# Mutating an antibody against CbiX

An arginine on one helix of the cobalamin biosynthesis protein CbiX, from an unclassified Acidiferrobacter, lay within reach of both chains of an antibody Fv. Every structure and binding effect described here was computed, not measured in a laboratory.

Target sequence: MSPDARRARRVPRGIVTGGEGHLLVAHGSSDTRWRAPFEELARRLACRHPACPVVLSYLERAAPDVPRALSDLYHRGCRQIRVSPLFLSHGRHLQHDLPDLLADARRRHPDLIIVCAPALGERQDFLAALLAVLA

Starting antibody: VH: EVQLVESGGGLVQPGGSLRLSCAASGFTFSYYYMHWVRQAPGKGLEWVASISGYDGYTYYADSVKGRFTISADTSKNTAYLQMNSLRAEDTAVYYCARDDSSGNLAYWGQGTLVTVSS VL: DIQMTQSPSSLSASVGDRVTITCRASQSIIKYLAWYQQKPGKAPKLLIYSASNLQSGVPSRFSGSRSGTDFTLTISSLQPEDFATYYCQQLLSLPYTFGQGTKVEIK

Folding the sequences together gives this model.
């Protein structure tokens, strides 16, 4: 006899016990239209990789910010976090603000491994894709 | 203007169930965390549950894990708290709340009273 | 879980008094600390966020400060509408725990 009441077991989306999480970092804005493309990207990425939690975060003027997003991923059981800065150009945020926030998170959680990718504008594969769209 | 309105509170016997609703207006659920916070008569505030609007991930206080389920229906712009196996210590005013852009609980409903008594 | 120890549990004060309420976190919460005011029968009202930032519409007599894991809410000159219960809450990591509350009463 199958106990039908418990057959439909649900695993919440984004649970990765001891696995990798993905932090997206955008600049941020109080304007929801500014945030919408990043939110759509995060949603599509999460659908594509359902075993890897994806959290979209902001450096300013929108929640969650980077420290709270890292705390959330850690709470979900992630001990390896890939950070993807969603900036087209290199600037003070990539040179100072984001690295400082990541260093603080490593100090709070010594067992956490954080790997930060280059900004999108520094990636040759991104520039190739952008050229194809513009061409 | 952000508004949150709770409903569904009432009197229920121990072991019973209730479903609370939090009707929201002035924002889209998909962009925020929603929270339930309760306050027993004459007592302090206690966080109960949260749901991420980004991916639907849910979080529960240990005191309610396995008995309460938070959910959201974005088509109705409404969050829910399904409360099962209720105990006398669950008697409280239940508030729903939403994060602001700084991640703080800036928006609160008026609360709905749940009384668990024989 | 991060515990928030709030003191005192109650105090009596007169209009015009300077009132100080403290909250200590059991571990670092950086600046992710909020203060709320609650009057009987009402929902909590956010006063201070991120330890020291005044919420819009809150009078400037309210201020918050941080020293390590110790946080302070100060009311510089107590007004009749300030008699209420005050709560701190940490907002860095779940569960988002509250302090026990401080009731400020008329002397």
């Amino acid at each position: 006899m199958s106990p039908d009441a418990r057959r439909a077991r649900r695993v919440p989306r984004g649970i990765v016990t001891g696995g990798e999480g993905h932090l997206l970092v955008a600049h941020g804005s109080s304007d929801t239209r500014w945030r919408a493309p990043f939110e759509e990207l995060a949603r599509r990425l999460a659908c594509r990789h359902p075993a890897c939690p994806v959290v979209l975060s902001y450096l300013e003027r929108a929640a969650p910010d980077v420290p709270r997003a890292l705390s959330d991923l850690y709470h979900r059981g992630c001990r390896q976090i890939r950070v993807s800065p969603l900036f087209l150009s290199h600037g003070r945020h990539l040179q100072h603000d984001l690295p400082d926030l990541l260093a603080d998170a490593r100090r709070r959680h010594p067992d956490l491994i954080i790997v930060c990718a280059p900004a999108l504008g520094e990636r040759q594969d991104f520039l190739a894709a952008l050229l194809a769209v513009l061409a | 203007e952000v508004q949150l309105v709770e409903s569904g509170g009432g009197l229920v016997q121990p072991g019973g169930s209730l479903r609370l609703s939090c009707a929201a207006s002035g924002f889209t659920f998909s962009y925020y965390y929603m929270h339930w916070v309760r306050q027993a008569p004459g007592k302090g505030l206690e966080w109960v549950a949260s749901i991420s609007g980004y991916d639907g991930y849910t979080y529960y206080a240990d005191s309610v894990k396995g008995r309460f389920t938070i959910s959201a229906d974005t088509s109705k712009n409404t969050a829910y708290l399904q409360m099962n196996s209720l105990r006398a210590e669950d008697t409280a005013v239940y508030y729903c709340a939403r994060d602001d852009s700084s991640g703080n609980l800036a928006y609160w409903g008026q609360g709905t009273l749940v009384t668990v008594s024989s | 879980d991060i515990q928030m120890t709030q003191s005192p549990s109650s105090l009596s004060a007169s209009v015009g008094d300077r009132v100080t309420i403290t909250c200590r976190a059991s571990q670092s919460i950086i600046k992710y600390l909020a203060w709320y005011q609650q009057k009987p029968g009402k929902a909590p009202k956010l006063l201070i966020y991120s330890a020291s930032n005044l919420q819009s519409g809150v009078p400037s007599r309210f201020s918050g400060s941080r020293s390590g894991t110790d946080f302070t809410l100060t009311i510089s000159s107590l007004q009749p509408e300030d008699f209420a219960t005050y709560y701190c809450q940490q907002l860095l990591s779940l569960p988002y725990t509250f302090g026990q509350g401080t009731k400020v009463e008329i002397k």

Residues are numbered sequentially along each chain, not by an antibody convention. The arginine was target R68, flanked by the A62–D65 loop and a helical face bearing S71, D72, H75 and R76. Each mutant was built on the baseline, the best design so far.

## Light-chain P95→K

Light-chain P95, in CDR-L3, had no steady target contact. As a result of P95→K, predicted affinity decreased sharply, and the baseline stood. The mutant could not be placed reliably, perhaps because proline's ring had braced the loop.

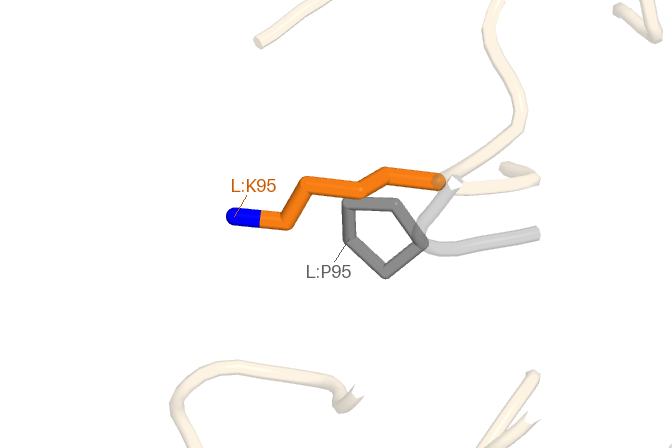
Light-chain P95→K, with the old side chain gray and the new orange; target residues, blue in close-ups, are too distant to appear. Here and below, any dashes link polar atoms that lie close in one sampled model; a bond that most other predictions lack is treated as absent in the text.

## Heavy-chain D55→S and G103→Y, light-chain Y32→L

Heavy-chain D55 formed a salt bridge with target R76, and the G103 backbone hydrogen-bonded to target R68. Light-chain Y32 hydrogen-bonded to target D65 and lay against D65, P67 and R68. With all three mutations in place, modelled binding fell steeply, and they were dropped. No dependable pose emerged; lost charge, added bulk or the missing tyrosine could each have contributed.

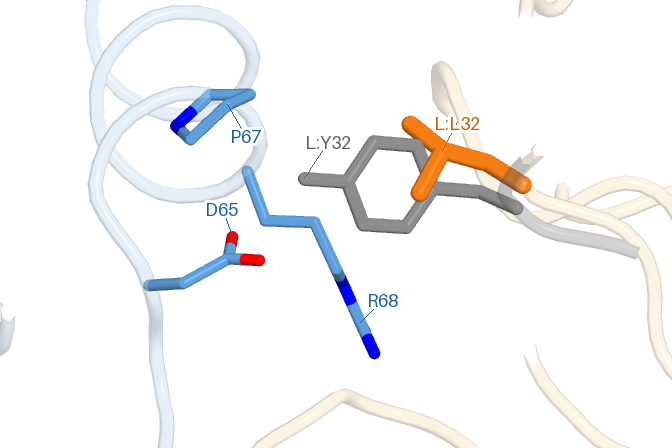
Light-chain Y32→L, laid onto the baseline pose beside target D65, P67 and R68.

## Heavy-chain Y59→R

Heavy-chain Y59, in CDR-H2, hydrogen-bonded to target D72 and R76 and rested against D72 and H75. Changing it to arginine brought a large predicted impairment, so tyrosine stayed. The pose became uncertain. Arginine could in principle pair with D72, but probably suffered from lacking the ring and bringing positive charge near R76.

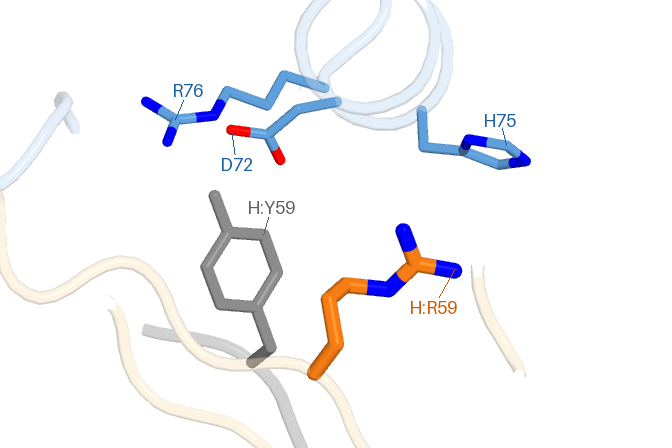
Heavy-chain Y59→R with target D72, H75 and R76.

## Heavy-chain D100→Q

Heavy-chain D100, in CDR-H3, only grazed target A63. Should D100→Q be made, the prediction ran, recognition would continue about unaltered, so the baseline remained.

Glutamine brushed target R68. Heavy-chain D99 gained a salt bridge to R68 and Y31 a hydrogen bond to target E39, while hydrogen bonds involving the target A63 and heavy-chain G103 backbones disappeared. Gains and losses apparently cancelled.

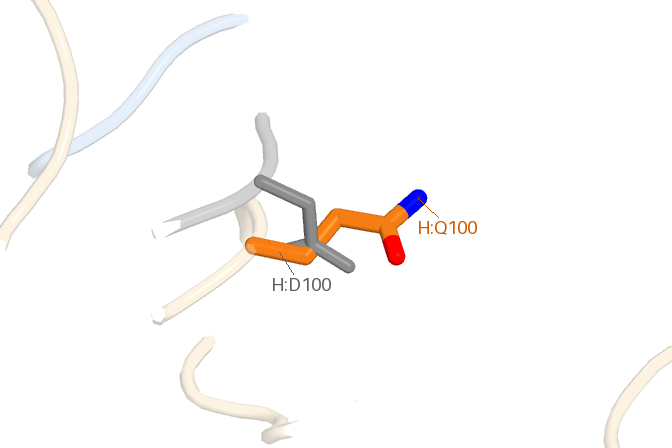
Heavy-chain D100→Q, with no target residue near enough to draw.

## Light-chain L94→P

Light-chain L94, in CDR-L3, leaned on target H75. L94→P was evaluated for its effect on binding, and the computed call was favorable, making this the new baseline.

Proline kept the H75 contact in a shifted pose. Heavy-chain D99 gained a salt bridge to target R68 and S101 met target P64, although heavy-chain hydrogen bonds to target A63 and R76 were lost. Proline may have stiffened the loop while still offering histidine a nonpolar surface.

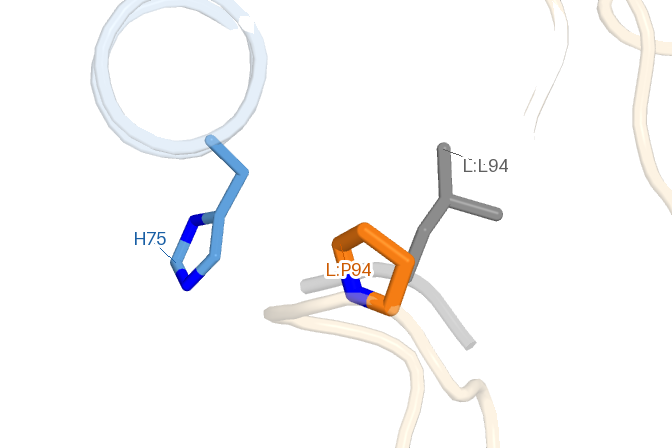
Light-chain L94→P beside target H75.

## Light-chain S28→I and L91→S

Light-chain S28 skimmed target R108, and L91 hydrogen-bonded to target R68 through its backbone. The mutations left the predicted hold much looser than the baseline's and were discarded.

The pose moved and I28 found no steady partner, but S91 kept the backbone bond, and heavy-chain Y59 regained its bond to target R76. These contacts did not explain the decline.

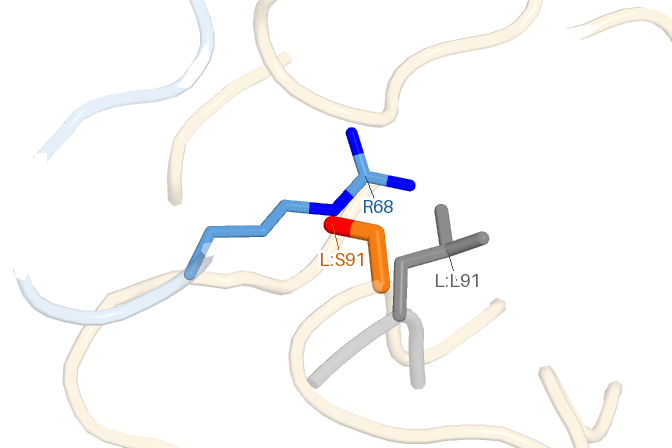
Light-chain L91→S beside target R68.

## Heavy-chain S102→T

Heavy-chain S102 hydrogen-bonded to the backbone of target D65. As a result of S102→T, computed affinity decreased, and the baseline was retained.

Threonine made no steady contact, the pose shifted, and light-chain S93 lost a hydrogen bond to target S71. The extra methyl group may have fitted poorly in this particular arrangement.

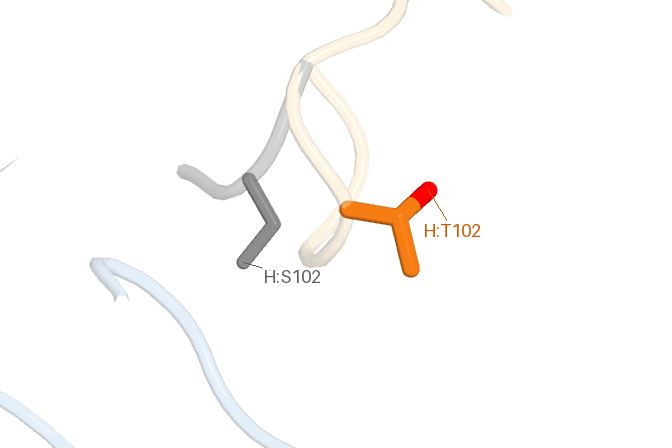
Heavy-chain S102→T, with the old binder laid onto the new pose and no target residue in drawing range.

## Heavy-chain S102→K, light-chain Y32→D

Both old residues hydrogen-bonded to target D65, and light-chain Y32 also covered target P67 and R68. With the pair in place, predicted binding fell heavily, so neither was kept. No trustworthy pose was found. Aspartate would lack the ring and face a like charge on D65, though the lysine's share was unknown.

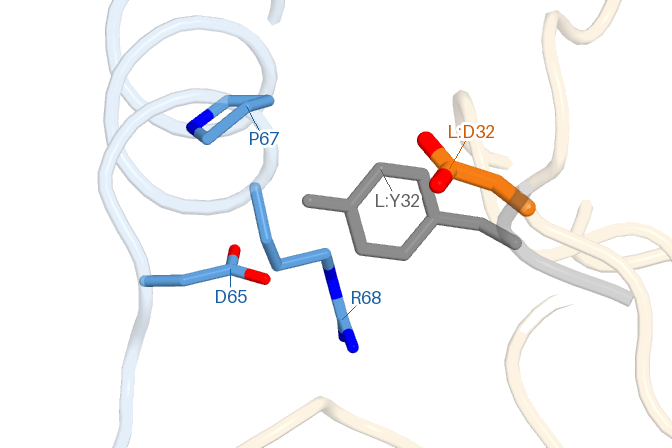
Light-chain Y32→D, laid onto the baseline pose near target D65, P67 and R68.

## Heavy-chain Y54→G and D55→G, light-chain L91→I

Heavy-chain Y54 now only brushed target A42 and V54, while D55 paired with target R76. The light-chain L91 backbone bonded to target R68. What followed from these mutations was severe predicted impairment, and the baseline stood.

The mutant had no convincing pose. Adjacent glycines would remove the salt bridge and might slacken CDR-H2, but isoleucine's effect could not be separated.

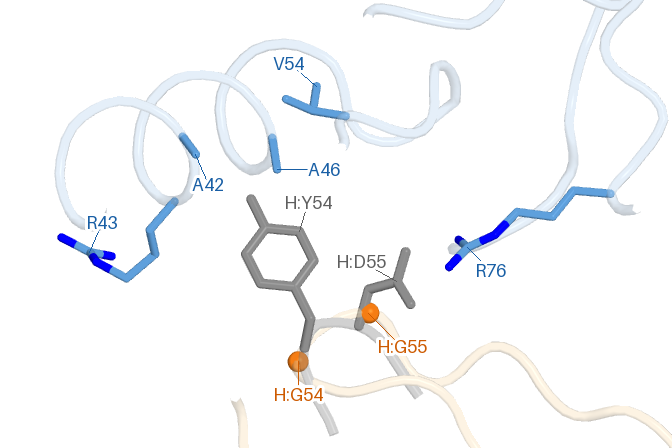
Heavy-chain Y54→G and D55→G, laid onto the baseline pose with target A42, R43, A46, V54 and R76.

## Heavy-chain D100→F, light-chain Y32→K

Heavy-chain D100 lay at the fringe of target A63, and light-chain Y32 spanned target D65, P67 and R68. Were both mutations made, recognition was expected to deteriorate greatly, so they were set aside.

Placement was again unreliable. Leucine, aspartate and lysine at light-chain 32 had all accompanied large predicted losses, suggesting that the ring and hydroxyl mattered, although none was tried alone.

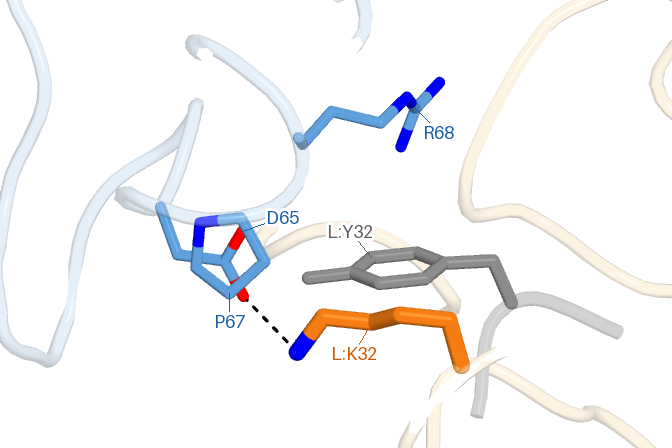
Light-chain Y32→K with target D65, P67 and R68.

## Light-chain L91→H

Light-chain L91 met target R68 through its backbone. Histidine was evaluated here, and the predicted effect on binding was strongly unfavorable, so leucine stayed.

The backbone bond survived, but light-chain Y32 lost its packing against R68, and S93 its bond to target S71. Given the serine and isoleucine mutants too, leucine's shape plausibly helped position its neighbors.

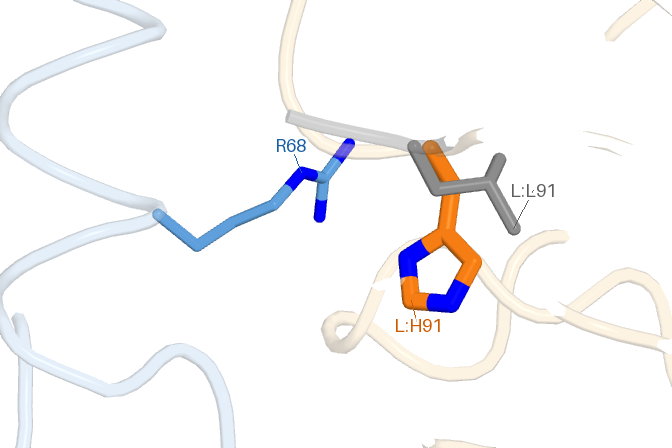
Light-chain L91→H beside target R68.

## Heavy-chain Y54→S, Y57→W and S101→K

Heavy-chain Y54 grazed target A42 and V54, Y57 lay against target R76, and S101 against target P64. The three mutations left the modelled hold tighter, and all entered the baseline.

In a shifted pose, S54 had no steady contact, while W57 reached target I15 as well as R76. K101 lay along target A63 and P64, its backbone bonding to R68. The larger side chains probably buried more surface, but no single mutation could be credited.

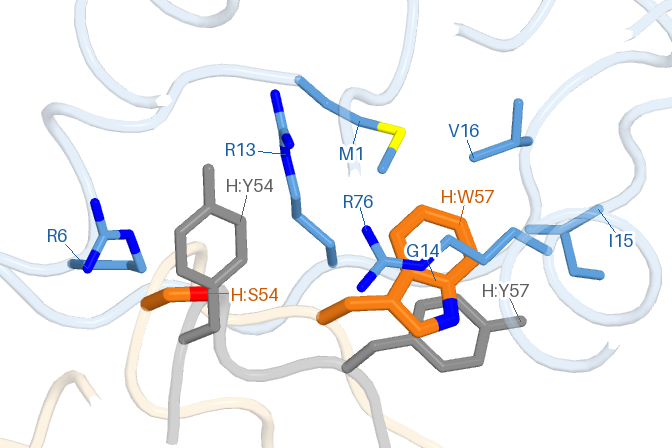
Heavy-chain Y57→W and Y54→S with target M1, R6, R13, G14, I15, V16 and R76.

## Heavy-chain Y32→D and S102→T

Heavy-chain Y32, in CDR-H1, had no steady contact, and S102 now only skimmed target A63 and R68. As a result of these mutations, predicted affinity increased, and both were carried forward.

The pose shifted, and D32 nestled against target A63 and P64 and formed a salt bridge with R68, as heavy-chain D99 lost its own. T102 merely brushed A63. Heavy-chain Y33 met target D72, K101 and G103 gained backbone bonds to A63 and R68 respectively, and Y31 left target E39. The new charge pair was a plausible cause, but D32 was never tested alone.

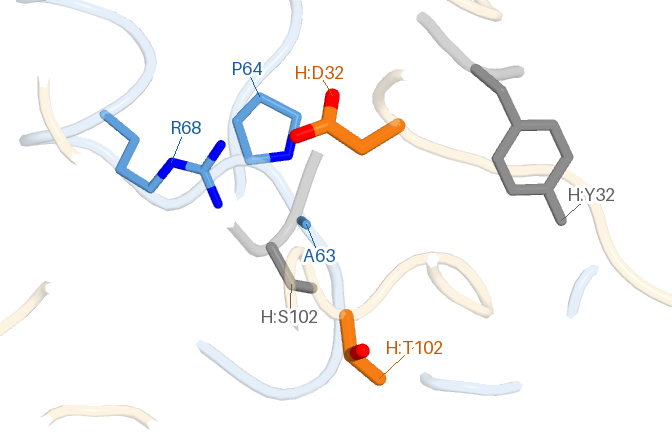
Heavy-chain Y32→D and S102→T with target A63, P64 and R68.

## Light-chain P95→K in the current baseline

Light-chain P95 still had no steady target contact. With lysine in place, computed binding fell sharply, and proline was retained. K95 found no steady partner either, yet the antibody adopted a different pose, again suggesting a structural role for proline.

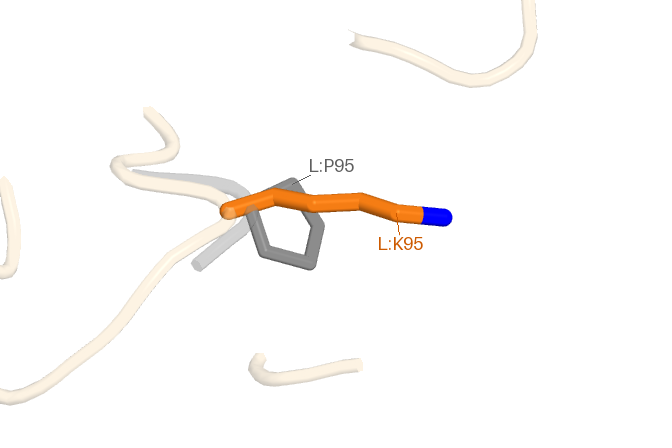
Light-chain P95→K, with the old binder laid onto the new pose and no target residue close enough to show.

## Heavy-chain Y31→N and D100→Q

Neither heavy-chain residue touched the target steadily. Changing both brought a predicted impairment of binding, and the baseline remained.

The pose shifted, with N31 grazing target E39 and Q100 grazing target A63. Heavy-chain D99 regained its salt bridge to target R68, but D32 slipped off target P64, and K101 and G103 lost their backbone bonds to A63 and R68. That exchange may have been costly.

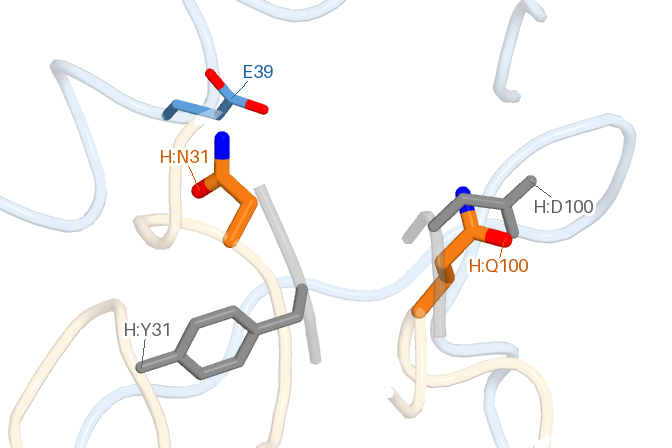
Heavy-chain Y31→N and D100→Q near target E39, with the old binder laid onto the new pose.

## What the target wanted

The best design carried light-chain L94→P and heavy-chain Y32→D, Y54→S, Y57→W, S101→K and S102→T. It was predicted to bind far better than the start, with a confidently modelled interface.

Final antibody: VH: EVQLVESGGGLVQPGGSLRLSCAASGFTFSYDYMHWVRQAPGKGLEWVASISGSDGWTYYADSVKGRFTISADTSKNTAYLQMNSLRAEDTAVYYCARDDKTGNLAYWGQGTLVTVSS VL: DIQMTQSPSSLSASVGDRVTITCRASQSIIKYLAWYQQKPGKAPKLLIYSASNLQSGVPSRFSGSRSGTDFTLTISSLQPEDFATYYCQQLLSPPYTFGQGTKVEIK

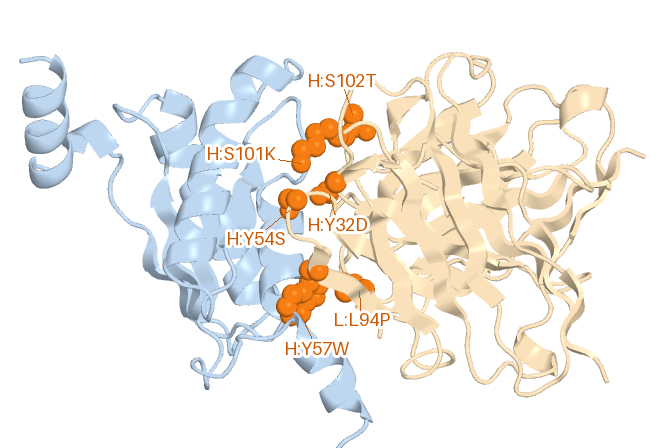
The final complex, with the target pale blue, the antibody pale orange and mutated side chains as orange spheres.

The predictions favored surrounding target R68 with an acid at heavy-chain 32, backbone bonds from heavy-chain G103 and light-chain L91, and the ring of light-chain Y32, whose hydroxyl could reach target D65. Heavy-chain K101 secured the backbone of target A63.

Along the helix, they favored an acid at heavy-chain 55 and an aromatic at 57 for target R76, with W57 finally touching target V11 too. Tyrosines at heavy-chain 33 and 59 bonded to target D72, light-chain P94 supported target H75, and light-chain L92 and S93 held target S71.

They argued against arginine at heavy-chain 59, histidine at light-chain 91 and lysine at light-chain 95. Less certainly, because other mutations came along, they also discouraged replacing light-chain Y32 or heavy-chain D55.